Designing a minibinder against caspase-3

The target is caspase-3 from Ranoidea: MAEEEGHSFQNVTEPSDSNRKNYSITRDEDLEDIKKYKYDLDYPEKGVCVIINMEKLDDELIYKEKLKTGNRPGTNKDVESLSEVFTSYGFEVRIENNATAGRIAEVMKEVAEEDHSQRGCFVCVVLSHGKDGGFYCYDDFMEEEFLFNLFKGESCKQLVGKPKLFFIQACRGDKFDSGVTPYASVATTSTGRIPIEADFLCHYSTSQGYVAFRHVSYGSWFIQSLCEMLKKYGKKYELMQILTRVNHKVALEYEANGKKEMPCIVSKLTKDLYL

The starting binder is: MTVIRDGNGILYVDKTFKNPDTGELERGQFVYFLPPDITDEEIQAIVDALEKADYATLQKIHENTIYPD

Co-folded model of the target and the binder:
Amino acid sequence: MAEEEGHSFQNVTEPSDSNRKNYSITRDEDLEDIKKYKYDLDYPEKGVCVIINMEKLDDELIYKEKLKTGNRPGTNKDVESLSEVFTSYGFEVRIENNATAGRIAEVMKEVAEEDHSQRGCFVCVVLSHGKDGGFYCYDDFMEEEFLFNLFKGESCKQLVGKPKLFFIQACRGDKFDSGVTPYASVATTSTGRIPIEADFLCHYSTSQGYVAFRHVSYGSWFIQSLCEMLKKYGKKYELMQILTRVNHKVALEYEANGKKEMPCIVSKLTKDLYL
Amino acid sequence: MTVIRDGNGILYVDKTFKNPDTGELERGQFVYFLPPDITDEEIQAIVDALEKADYATLQKIHENTIYPD
């Protein structure tokens, strides 16, 4: 009887015969595991990256909302850095400067209705003033959920199952984080329901209820850190590893007169993402 | 010059100043994070210093300002 009936212990060769019990099924299982746990970005186009940039707000909005200032010097440095890094990733970068809420709604609806069949991903970046639940457009407040809803399920079928990434540089309230020595009072969260809108990631510059910071000359702490980590770690690292390093850099390397900023990652991604 | 102190201990100063090379008016917005125990006299000293500062000093302060968003 030939000993060829399914034994293979050669380390360097393709399987020689059809005994599947002893074969190097590792290749097929590794491929199956990769397909199961990794977003497929093998598309002719990476996708669209929309940057919503507010350098200034309308004076009537500033008065009505009692904002201290509408101007956001330094934000164009963020736009420059974002444009450079996302273009280098293969995104089609589009910029909306000082747009009204109506213009932003129109543009984002049009983007959601585009043909995304040849695109693997979608990115939106928001650079503005904000408060809990949203951000200011030139003339009005926009709820972030409005933007997210344009890209959910039936509203954007061609991005279903594809990663939809949102990066939001805006305050989320008026609290300042004065920093503390770490204390083991952080509890694990309760079991949450599975999010109904899968494949969204939202990375906020700050925690809910807190301010986010922007330097006049260098841009925001969050966006500059995001761009730096994306450049440095590129396509080599999975996105969550990169974004965790963004959190590390912002949280540990920045301070303004004792005030801190803690970015917050909200991930509904279902697979590993390599941009 | 406009000065606003918010409830979070931040002083916002809005000042128009002249560029001595061009003659153009420029708008500087300055943000100060105040200690909780700062006195009105200390705040007035900050305001007075901004009022007296020359263009180069004002421009340097503005360029190094960190704003909350």

Every structure here, and every gain, loss or lack of change in binding, is computed rather than measured.

What would you expect Pro35Asn/Gln59Arg/Lys60Glu to do to binding? Binder Pro35 sits in a loop, Gln59 and Lys60 in the second helix, and none is in steady contact with the target.

Prediction: Probably nothing. The new residues do not engage the target either, and the starting binder remains the incumbent.

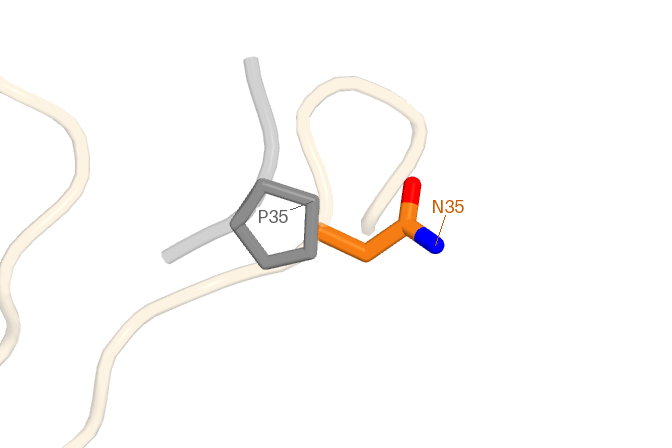
Pro35Asn, with the old side chain gray and the new one orange; target residues, otherwise blue, are too distant to appear. Throughout, dashed lines are the polar contacts of just the one model drawn; the description keeps to bonds found in a majority of the models.

Is Lys60Glu alone, reversing the charge at that noncontacting helix position, expected to make the binder stick better?

Prediction: No, modelled binding stays roughly where it was. Glutamate also finds no partner on the target, and the incumbent stands.

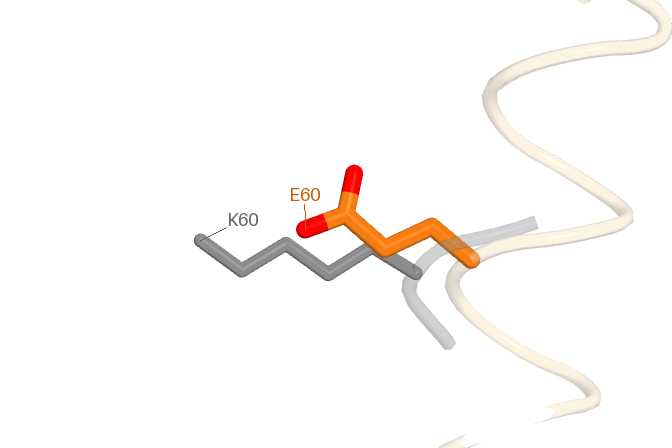
Lys60Glu, with no target residue near enough to draw.

Would Asn8Leu/Phe33Leu compromise the binder's modelled hold? Loop residue Asn8 hydrogen-bonds to the backbone of target Asp174 and touches Phe176. Phe33, in the third strand, rests against target Phe213, Ala256, Asn257 and Lys259.

Prediction: Unlikely; the computed hold is about the same, so neither replacement is kept. Leu8 loses the hydrogen bond but touches both partners. Leu33 meets target Phe176, Phe213 and Asn257, and its backbone hydrogen-bonds to Asn257. Gains and losses may cancel.

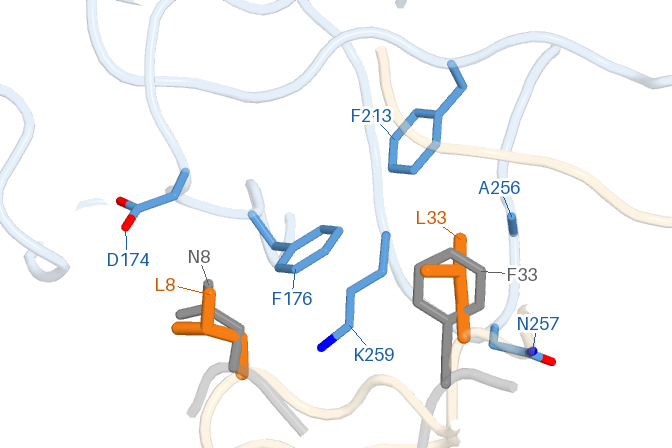
Asn8Leu/Phe33Leu among target Asp174, Phe176, Phe213 and Asn257.

Does Asn8Arg/His62Tyr/Pro68Met reduce computed affinity? Binder Asn8 contacts target Asp174 and Phe176, His62 in the second helix touches target Val216, and Pro68 in the fourth strand touches target Val211.

Prediction: No, predicted affinity increases, and this design becomes the incumbent. Arg8 keeps the bond to the Asp174 backbone and lies against both partners, Tyr62 adds target Pro73, and Met68 spans target Phe176, Val211 and Phe213. Flexible methionine plausibly fills this hydrophobic patch better than proline, though no replacement can be credited alone.

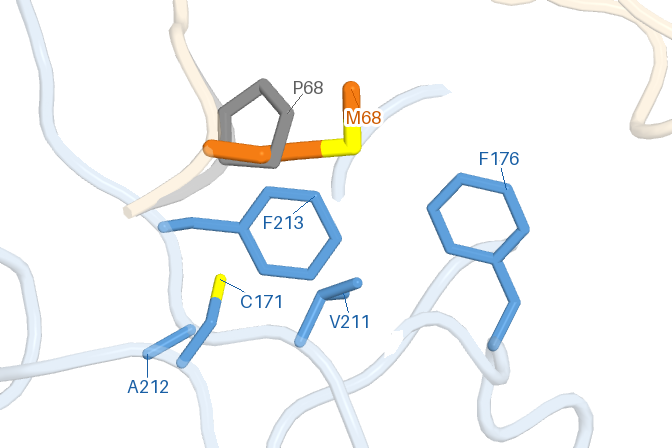
Pro68Met beside target Phe176, Val211 and Phe213.

What would you expect Phe33Tyr/Tyr67Gln to do to binding, if anything? Binder Phe33 now touches target Phe176, Phe213 and Ala256, with its backbone bonded to Asn257. Tyr67, in the fourth strand, lies against target Thr69, Pro73, Arg214 and Val216, pairing backbones with Arg214.

Prediction: It is expected to strengthen binding, and both replacements carry forward. Tyr33 preserves the phenylalanine's contacts. Gln67 keeps the backbone pairing and exchanges packing against Arg214 for another hydrogen bond. An amide may suit that arginine better, but its effect is not separated from Tyr33's.

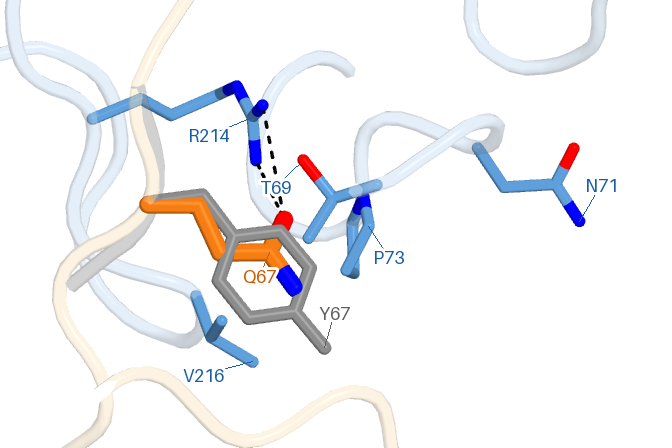
Tyr67Gln with target Thr69, Pro73, Arg214 and Val216.

Would you expect Asn64Phe to help the binder stick? Asn64, in the second helix, only grazes target His215.

Prediction: No, modelled binding is far worse, with no reliable placement of the binder, and the incumbent stays. So slight a contact does not explain the loss; asparagine may support the local shape where the helix ends.

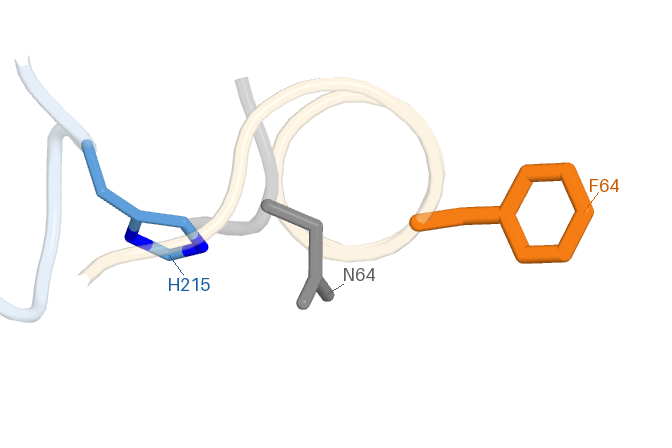
Asn64Phe overlaid on the incumbent's pose, near target His215.

Would Glu63Asp/Gln67Met/Asp69Phe loosen the predicted hold? The backbone of binder Glu63, in the second helix, bonds to target Ser217, and Gln67 bonds to target Arg214. The binder's last residue, Asp69, forms salt bridges with target Arg72 and Arg214 and hydrogen bonds with His129, Gly130, Gln169, Cys171 and Ala212.

Prediction: Yes, the computed hold is much weaker, and the design is dropped without a trustworthy bound structure. A bulky, nonpolar ring probably fits the arginine-lined pocket poorly, although the other replacements may contribute.

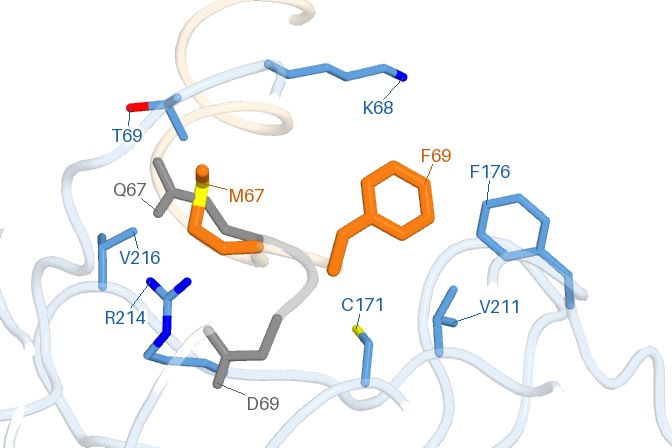
Gln67Met/Asp69Phe with target Thr69, Cys171, Phe176 and Arg214.

Does Asp6Ser/Tyr33Leu reduce the binder's predicted affinity? Binder Asp6, in the first strand, has no lasting target contact. Tyr33 rests on target Phe176, Phe213 and Ala256 and bonds through its backbone to Asn257.

Prediction: Yes, computed affinity falls sharply, the binding position becomes uncertain, and the design is discarded. Leu33 is tolerated in the earlier Asn8Leu/Phe33Leu design, so the cause may be a structural role for Asp6 or the changed surroundings of position 33.

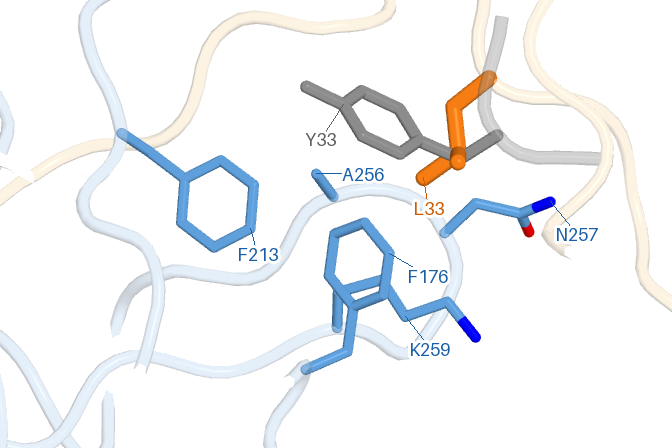
Tyr33Leu overlaid on the incumbent's pose, with target Phe176, Phe213 and Ala256.

How would you expect Val31Ser/Ile66Tyr/Asp69Ser to affect binding? Binder Val31, in the third strand, brushes target Thr69. Ile66, in the fourth, nestles among target Phe213, His215, Trp221 and Ala256, while Asp69 pairs with target Arg72 and Arg214.

Prediction: It is expected to weaken binding greatly, and the incumbent remains. No convincing complex emerges. Tyrosine may crowd the isoleucine's niche, but either serine could share responsibility.

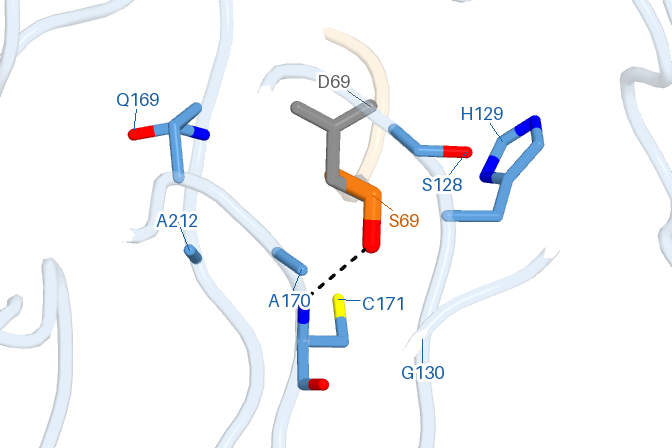
Asp69Ser with target His129, Gln169, Cys171 and Ala212.

Is Asn64Leu predicted to make the binder stick better? The helix residue it replaces lightly touches target His215.

Prediction: No, computed binding is much worse, the binder cannot be placed with confidence, and Asn64 stays. Both hydrophobic replacements fail here, suggesting that asparagine's polarity or backbone preferences help position the binder's tail.

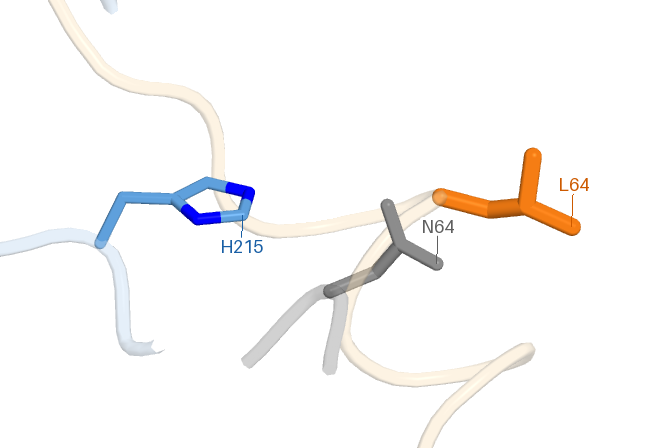
Asn64Leu overlaid on the incumbent's pose, beside target His215.

Would Asp69Ala compromise the computed hold? It removes the binder side chain that forms salt bridges with target Arg72 and Arg214.

Prediction: Unlikely; the modelled hold is about the same, and the incumbent keeps Asp69. The Ala69 backbone hydrogen-bonds to target Arg72, Gln169, Arg214 and Ala212, and the residue touches Ala170 and Cys171. Because it ends the chain, its terminal carboxylate probably stands in for the lost acid. Losing aspartate therefore need not explain the earlier phenylalanine and serine results.

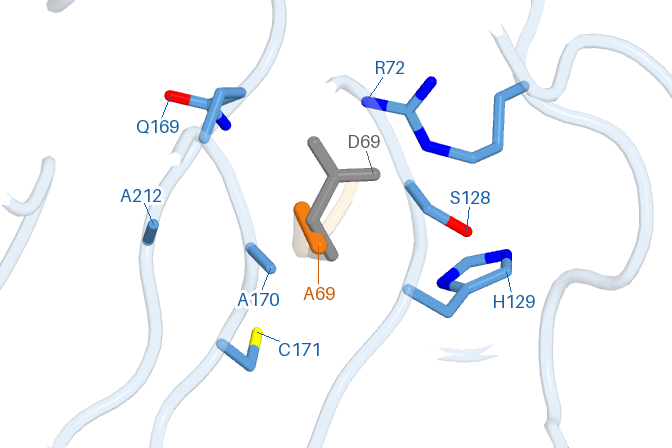
Asp69Ala with target Arg72, Gln169, Ala170 and Cys171.

Does Tyr33Phe/Ala53Gly reduce modelled affinity? Binder Tyr33 lies against target Phe176, Phe213 and Ala256, while loop residue Ala53 makes no regular target contact.

Prediction: Yes, predicted affinity drops steeply, no dependable bound arrangement is found, and neither replacement is kept. Phe33 makes the same contacts as tyrosine in an earlier incumbent, so glycine may be loosening the fold, though it is not tested alone.

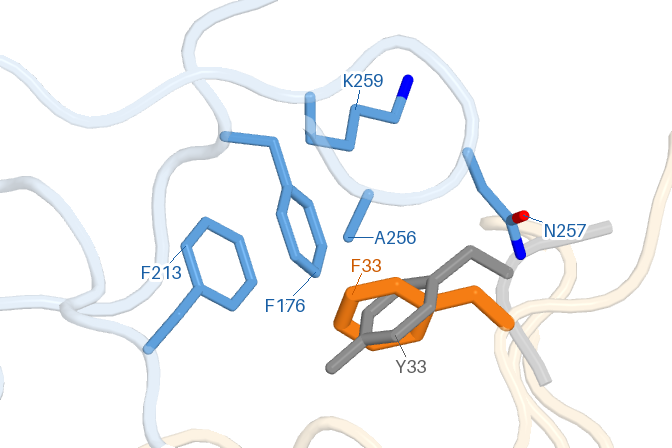
Tyr33Phe with target Phe176, Phe213, Ala256 and Asn257.

What would you expect Tyr12Thr to do to the strength of binding? Tyr12, in the binder's second strand, leans on target Lys68.

Prediction: It is expected to weaken it, so Tyr12 stays. Thr12 has no steady target contact, probably because it is too short to reach the lysine.

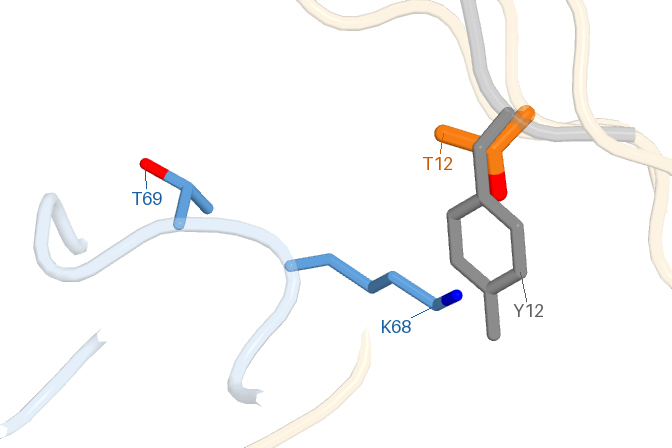
Tyr12Thr near target Lys68 and Thr69.

Is Pro35Asn on its own expected to help the binder stick? In the incumbent, this loop proline just brushes target Asn257.

Prediction: Yes, modelled binding improves, making this the new incumbent. Asn35 hydrogen-bonds to Asn257, which proline's side chain cannot do, and binder Tyr12 gains contact with target Thr69. The same replacement forms no such bond in the first design, so the intervening changes may have brought the loop within reach.

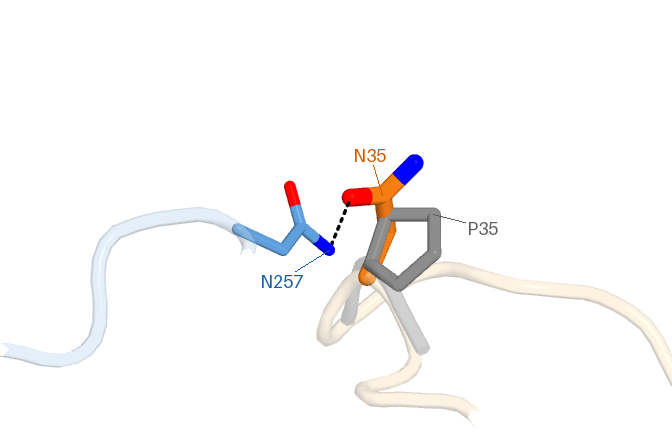
Pro35Asn beside target Asn257.

The best design overall carries Asn8Arg/Phe33Tyr/Pro35Asn/His62Tyr/Tyr67Gln/Pro68Met. Its interface is modelled with confidence, and it is predicted to bind far better than the start. Its sequence is: MTVIRDGRGILYVDKTFKNPDTGELERGQFVYYLNPDITDEEIQAIVDALEKADYATLQKIYENTIQMD

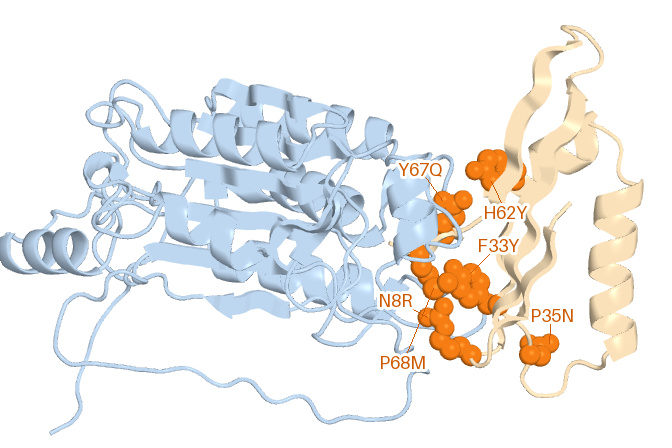
The final complex, with the target pale blue, the binder pale orange and side chains that differ from the start as orange spheres.

What does this target want from a binder? The predictions favor an extended tail that pairs backbones with target Ala212, Arg214 and Val216. Along it, they favor a medium-sized hydrophobic residue, Ile66, against target Phe213 and Trp221, and a terminal carboxylate near target Arg72 and Arg214, with either aspartate or alanine at position 69. Polar Gln67 by target Arg214 and flexible, nonpolar Met68 by target Phe176 and Val211 also belong to improved designs, though each arrives with other replacements.

Elsewhere on the binder, the favored design has Arg8 and Ile10 against target Phe176, an aromatic residue at 12 reaching target Lys68, a ring at 33 against target Phe213, and an amide at 35 bonding to target Asn257. The predictions argue against shortening Tyr12 or making Asn64 hydrophobic. Bulky rings at 66 or 69, serine at 6, 31 or 69, and glycine at 53 also warrant caution, although their poor results come only from combined replacements.